Engineer: The target is a DinB family protein from Saccharibacillus, possibly just one domain of it. Its site combines helices and loops bearing aromatic, histidine and charged side chains.

Target sequence: MGEREQRLHEYGRWIETMRALERKRESFWDRALGEGKWTLREMVAHIVEWDCHFYGNAVKKTAEGQATTLKRQNVDLFNAKASAAGLMLSGAELASRAVAVRELLMRTVGGMPDETYQRIAVQPDGLTFQPESFLRDSIRHDRHHLEQLRTLGRL

Starting minibinder, 65 residues: MSVEDKIYDILSKYSDDFYEEAMYIIMGNEEVAEEILEALEKLDGDSEDEIYEIFDKIYKKYNKK

This is the structural model for those sequences.
Amino acid sequence: MGEREQRLHEYGRWIETMRALERKRESFWDRALGEGKWTLREMVAHIVEWDCHFYGNAVKKTAEGQATTLKRQNVDLFNAKASAAGLMLSGAELASRAVAVRELLMRTVGGMPDETYQRIAVQPDGLTFQPESFLRDSIRHDRHHLEQLRTLGRL
Amino acid sequence: MSVEDKIYDILSKYSDDFYEEAMYIIMGNEEVAEEILEALEKLDGDSEDEIYEIFDKIYKKYNKK
């Protein structure tokens, strides 16, 4: 539908941003996004790891007609692990991974039949997953972090 | 402004960790979203522990074995 296509266009702004960031020096990647906030490296690693998590446990499985395997995470621990993994990678490596997994997400959500895209599925733990809600919420999550980038200058 | 938009506006004043928790628990369930918003609007402190307690309470209410 037109609404899904518009959301995918907005969701893909993340890719454009990552391509612009991949050329930045490592010192730019180590700048904090504000007082007490993550560095750019940590923020990108955070989104990459959550994108991978949702792709593997929910989006891919839904597209394949399989039950999702999402589970509630210890969010502090998950994000700490993502930050630690990000420290092992260059900014260019992180940007490349961010683009790759986001392209997988966009193609997979874009390729779903409308019925699948809109279906609210009950997960084994009793909570729900819906591709349409995932896409909408991910755009807002991205927007939150993209606002933080403005503290580093024009992008 | 949607119920989810209001939730995320409140959460934006706190830890970034709350976005993923909210995304996971709500995921298009309007009843869950309304319940979370109602609880968040009653906050009279600024403790992040209260926010985690709200999410944990609601998760347990809707968690099925």

Analyst: Every structure and outcome here is a computed prediction, with no measured affinity behind it.

Engineer: The first step is Tyr19Phe. Binder Tyr19 rests against target His141 and His144, hydrogen-bonding to the latter. What happens?

Analyst: The substitution is predicted to be harmful, and no reliable pose emerges. Phenylalanine lacks only the hydroxyl, so that polar group probably matters beside the histidines. The start remains the working design, which changes only with a predicted gain.

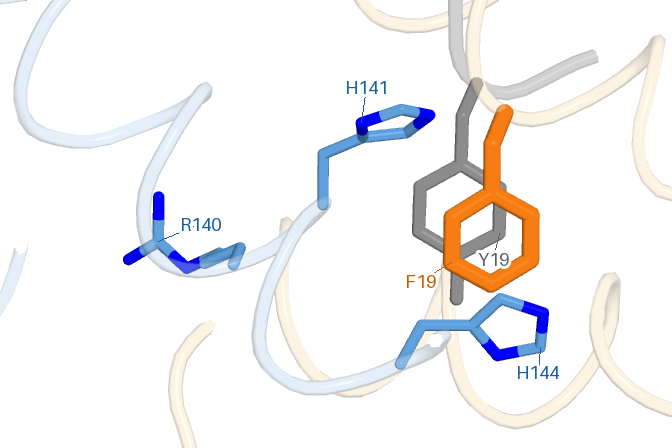
Tyr19Phe near target Arg140, His141 and His144, with the old side chain gray, the new one orange and target residues blue. Throughout, dashed lines are the polar contacts of just the one model drawn; the text counts only contacts that most of the models share.

Engineer: What about Asp17Asn? Binder Asp17 touches target Val75, hydrogen-bonds to Asn79 and sits near the negative Asp76.

Analyst: It brings a large predicted gain and is carried forward. Asn17 lies against target Asp76 and hydrogen-bonds to it. A neutral amide of similar size likely turns charge repulsion into attraction.

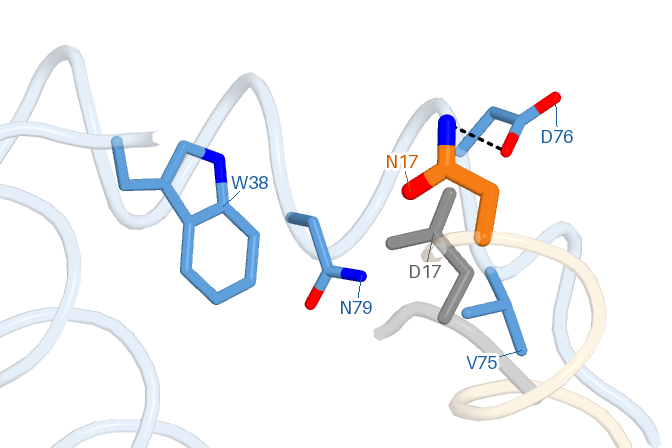
Asp17Asn beside target Trp38, Val75, Asp76 and Asn79.

Engineer: And Glu20Phe with Glu30Arg? Binder Glu20 hydrogen-bonds to target His46, His141 and His145, while binder Glu30 forms a salt bridge with Arg136, near the like-charged Asp137.

Analyst: This variant is predicted to bind much more weakly. Phe20 meets target His46, Trp50, Phe54 and His141, Arg30 has no stable partner, and binder Asp16 loses its bridge to Lys37. Lost polar contacts may outweigh the aromatic packing, but neither substitution is isolated.

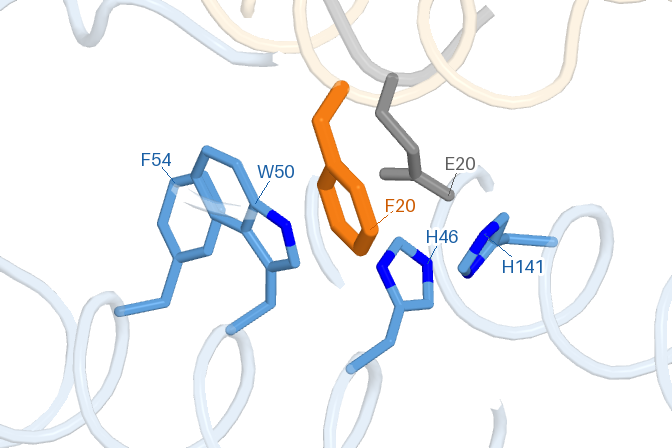
Glu20Phe among target His46, Trp50, Phe54 and His141, with the old binder overlaid on the new pose.

Engineer: How do Met27Lys and Glu30Trp fare? In the working design, loop residue Met27 contacts target Trp50, Phe54, Phe134 and neighbours, and Glu30 pairs with target Arg136.

Analyst: The predicted loss is large, and the binder cannot be placed with confidence. Burying a charge among aromatic rings could be costly, as could removing the salt bridge.

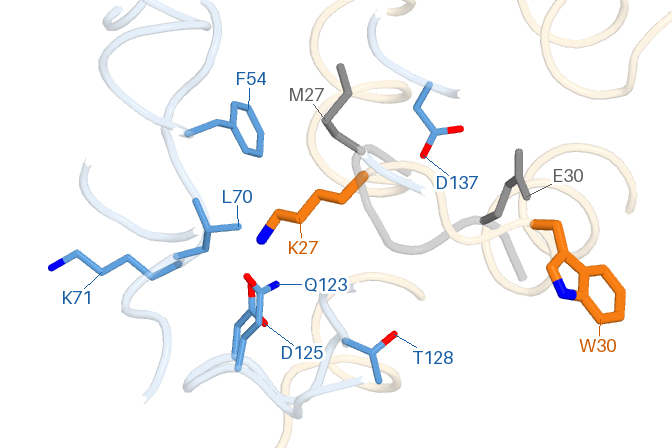
Met27Lys and Glu30Trp overlaid on the earlier pose, with target residues including Phe54, Thr128 and Asp137.

Engineer: Then Ile25Phe with Glu30Lys? Binder Ile25 only grazes target Leu127, and Glu30 still has its bridge.

Analyst: Together they are predicted to be very harmful. Phe25 reaches target Arg72, Lys30 makes no lasting contact, and binder Asp16 loses its bridge to Lys37. Each Glu30 replacement accompanies a large loss, suggesting the acid is useful, though it never changes alone.

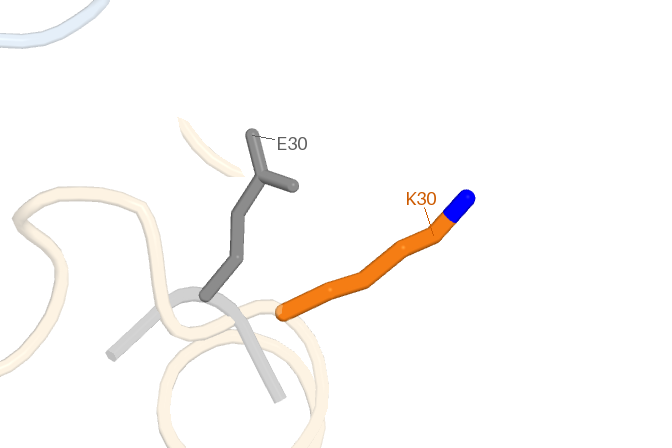
Glu30Lys with the old binder overlaid on the new pose and no target residue near enough to draw.

Engineer: What of Tyr24Gln and Asn63Phe? Binder Tyr24 lies against target Trp50, Phe54 and neighbours, hydrogen-bonding to His53 and the Lys71 backbone. Binder Asn63 brushes target Pro124 and Asp125.

Analyst: The pair is predicted to be helpful, and both are kept. Gln24 touches target Arg72 and bonds to the Gln73 backbone, while Phe63 covers target Gly126 and Leu127. A slimmer polar residue may suit one loop and a nonpolar ring the other, but their contributions cannot be separated.

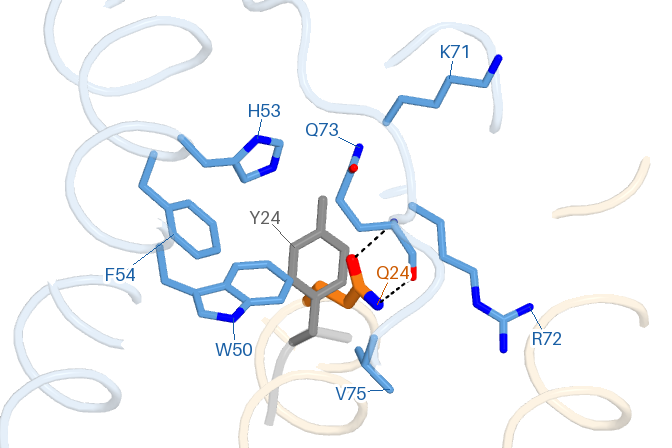
Tyr24Gln near target Trp50, His53, Phe54, Arg72 and Gln73.

Engineer: Next come Glu20Pro and Glu21Lys, in the binder's second helix. Glu20 contacts target Trp50 and bonds to His141; Glu21 bridges to target Arg72 and touches Val75.

Analyst: A large loss is predicted. Both new residues touch target Val75, but the hydrogen bond and bridge disappear. Proline may strain the helix, and lysine may repel Arg72.

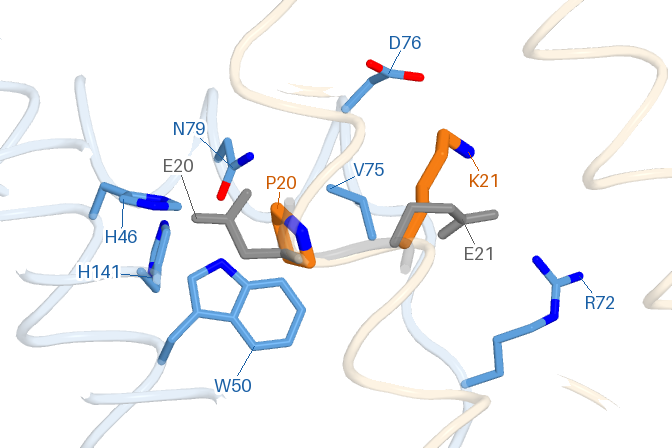
Glu20Pro and Glu21Lys near target Trp50, Arg72, Val75 and His141.

Engineer: And Glu20Lys with Met27Ile? Glu20 has those same partners, while binder Met27 now lies against target Phe54, Thr128, Phe129, Ser133 and Phe134.

Analyst: This step is predicted to be harmless, with no clear gain, so it is not kept. Lys20 packs against target Trp50, Val75 and His141, and Ile27 still meets the phenylalanines. Position 20 apparently need not be acidic, although new contacts elsewhere could be compensating.

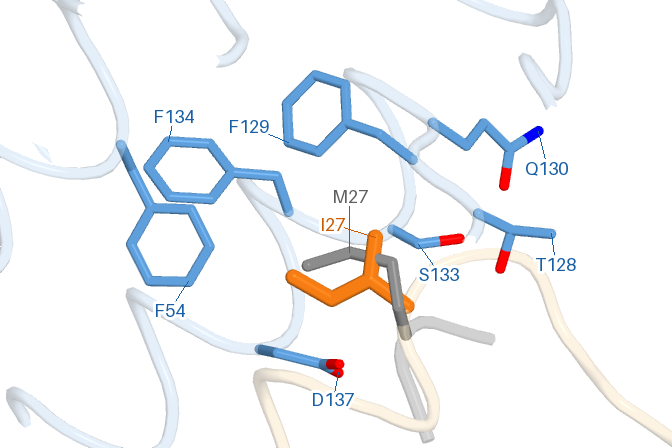
Met27Ile beside target Phe54, Thr128, Phe129, Gln130 and Phe134.

Engineer: Consider Tyr8Ile, Asp16Pro, Glu21Leu and Gly28Met. Binder Tyr8 touches target Arg140. Asp16 bridges to target Lys37 and bonds to His144 and Gln148, Glu21 pairs with target Arg72, and Gly28 skims the surface around target Ser133.

Analyst: The combination is predicted to bind far more weakly, with no dependable pose. Removing polar anchors is a plausible cause, but no single substitution can be blamed.

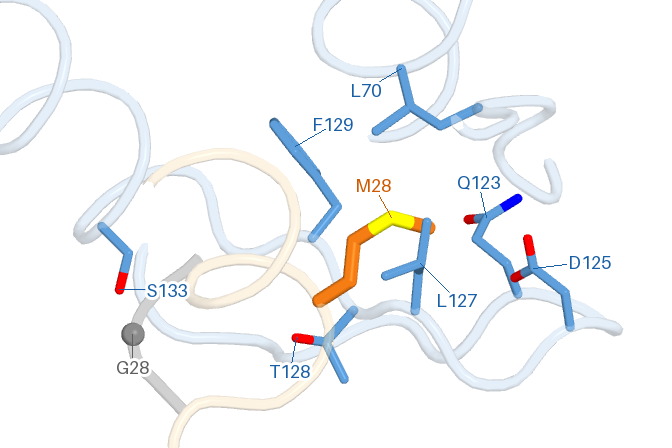
Gly28Met overlaid on the earlier pose, near target Leu127, Thr128, Phe129 and Ser133.

Engineer: What follows from Asp5Thr and Tyr19Ser? Binder Asp5 bridges to target Arg140, and Tyr19 leans on target His141 and His144.

Analyst: A large predicted loss, with the binder's placement uncertain. Serine has a hydroxyl but lacks tyrosine's ring and reach, so position 19 may need the whole side chain. Removing the Asp5 charge could also contribute.

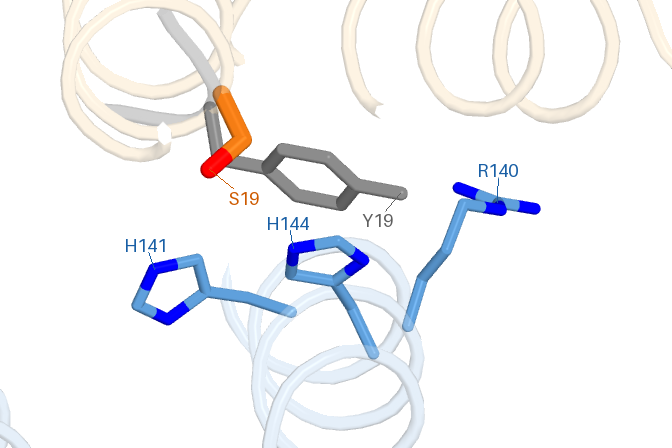
Tyr19Ser beside target Arg140, His141 and His144.

Engineer: How about Glu4His and Glu48Asp? Binder Glu4 bridges to target Arg136 but sits near the acidic Asp137. Binder Glu48 has no regular target contact.

Analyst: This variant is predicted to bind more tightly and becomes the working design. His4 and binder Tyr8 hydrogen-bond to target Asp137, and binder Asp9 takes over the bridge to target Arg140 from Asp5. Relieved repulsion is a likely reason, since Asp48 has no target partner, but His4 is not tested alone.

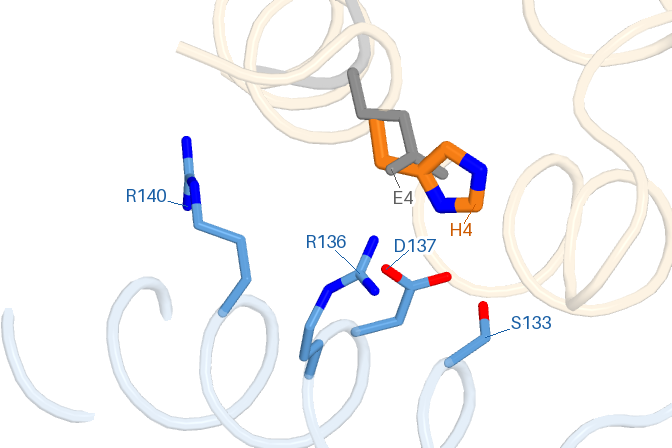
Glu4His near target Ser133, Arg136, Asp137 and Arg140.

Engineer: And Gln24Phe with Asp56Thr? Binder Gln24 touches target Arg72 and bonds to the Gln73 backbone; binder Asp56 bridges to Arg72.

Analyst: They are predicted to be strongly harmful. Phe24 fits among target Trp50, Phe54, Leu127 and neighbours, but both the backbone bond and the bridge vanish. Broader packing seemingly fails to compensate.

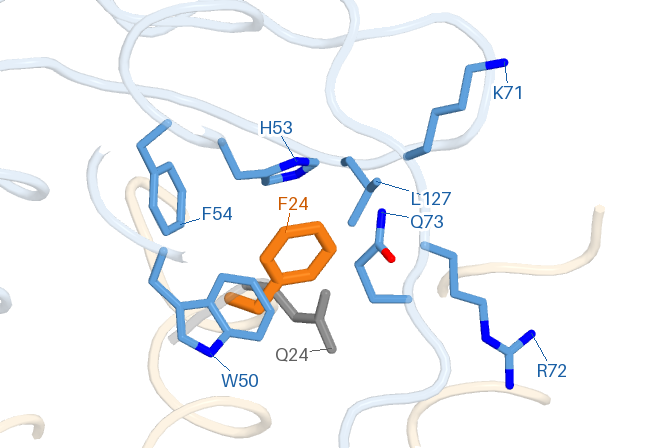
Gln24Phe among target Trp50, Phe54, Arg72, Gln73 and Leu127.

Engineer: Now take Asp5Ser, Asp16Gln, Glu21Asp and Asp56His. Binder Asp5 hardly reaches target Arg140, Asp16 holds target Lys37, His144 and Gln148, and Glu21 and Asp56 both pair with target Arg72.

Analyst: Much weaker binding is predicted. Ser5 bonds to Arg140 and Asp21 retains its bridge, but Gln16 gives up the aspartate's bridge and hydrogen bonds, and His56 disengages. The changes at 16 and 56 are the likelier causes.

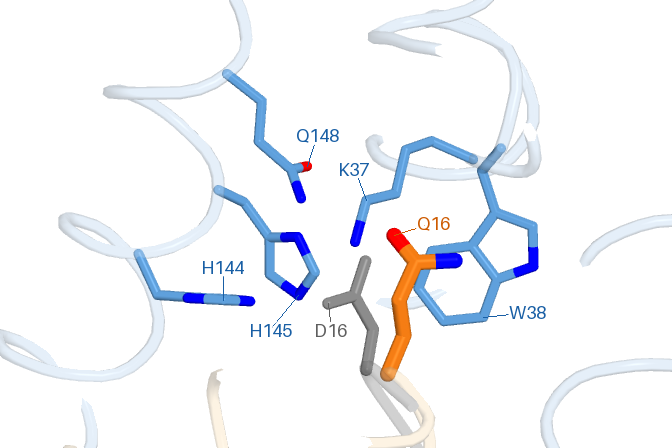
Asp16Gln near target Lys37, Trp38, His144, His145 and Gln148.

Engineer: What do Gln24Glu and Phe63Lys do? Binder Gln24 bonds to the target's Gln73 backbone, and Phe63 covers target Gly126 and Leu127.

Analyst: They give a large predicted loss. Glu24 keeps the backbone bond and touches target Trp50, while Lys63 merely grazes target Asp125. Losing the ring's packing may hurt, as may placing a charge beside Trp50.

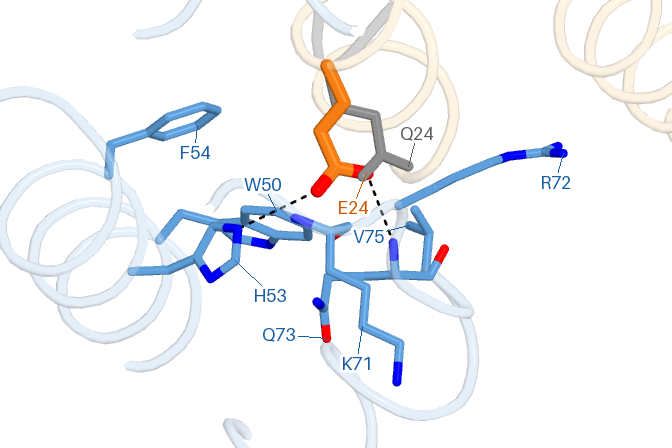
Gln24Glu near target Trp50, Arg72, Gln73 and Val75.

Engineer: And Gln24Val with Ile26Asn? Gln24 has the same contacts, and binder Ile26 lightly touches target Asp137.

Analyst: This step is predicted to be very harmful. Val24 meets target Phe54 and Leu127 without the backbone bond, Asn26 has no steady partner, and binder His4 leaves Asp137. The lost hydrogen bonds may matter, and both new residues tend to suit helices poorly.

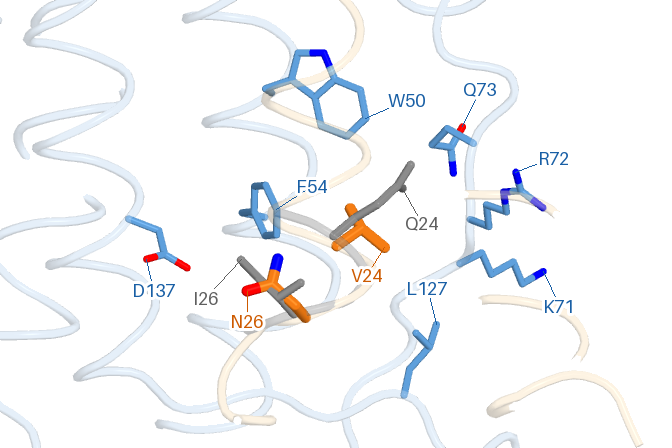
Gln24Val and Ile26Asn near target Phe54, Arg72, Gln73, Leu127 and Asp137.

Engineer: What about Glu20Tyr, Tyr52Phe, Asp56Asn and Tyr59Asp? Binder Glu20 bonds to target His46 and His141, and Tyr52 to target Asp76. Binder Asp56 bridges to target Arg72, on which binder Tyr59 rests.

Analyst: The set is predicted to be helpful and is kept. Tyr20 packs against target Trp50, Phe54 and Val75 while still bonding to His141. Phe52 and Asn56 lose their polar links, but Asp59 now bridges to Arg72. Tyrosine may combine packing with a bond that Phe20 lacks, and Asp59 may stand in for Asp56, though no substitution is isolated.

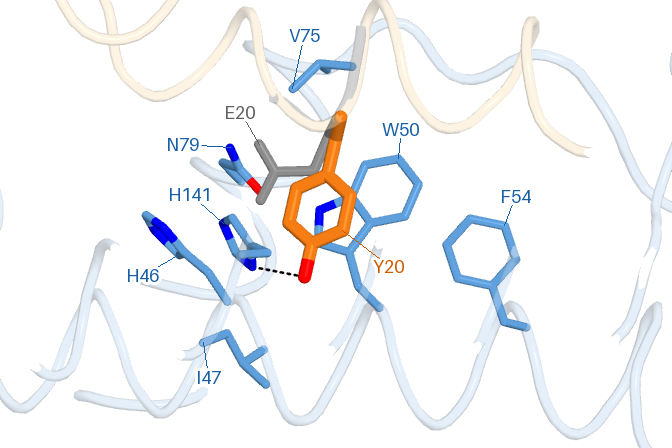
Glu20Tyr among target His46, Trp50, Phe54, Val75 and His141.

Engineer: Which design is best overall?

Analyst: This one, carrying Glu4His, Asp17Asn, Glu20Tyr, Tyr24Gln, Glu48Asp, Tyr52Phe, Asp56Asn, Tyr59Asp and Asn63Phe. It is predicted to bind far more tightly than the start, with a confidently modelled interface.

Final sequence: MSVHDKIYDILSKYSDNFYYEAMQIIMGNEEVAEEILEALEKLDGDSDDEIFEIFNKIDKKYFKK

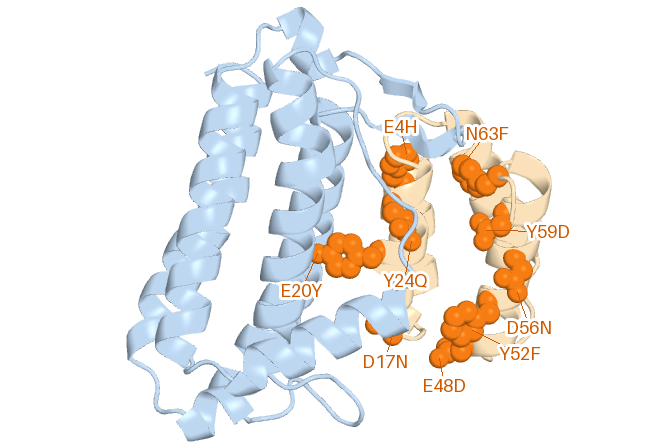
The final complex, with the target pale blue, the binder pale orange and side chains that differ from the start as orange spheres.

Engineer: So what does this target want from a binder?

Analyst: The predictions favor an interface centred on the binder's second helix. The clearest evidence supports neutral Asn17 opposite target Asp76, and Tyr19, hydroxyl included, beside target His141.

Combined substitutions and modelled contacts suggest the rest. The target's aromatic patch suits a hydrogen-bonding ring at binder position 20 and nonpolar side chains at 23 and 27. Its loops suit an amide at 24 and a nonpolar ring at 63. Binder acids belong opposite target bases: 16 at Lys37, 21 and 59 at Arg72, and 5 and 9 at Arg140. Target Asp137 suits hydrogen-bond donors at 4 and 8.

The predictions disfavor an acid facing target Asp76 and, less certainly, proline in the second helix, lysine at 27 or 63, replacing binder Glu30, and trading polar anchors for packing alone.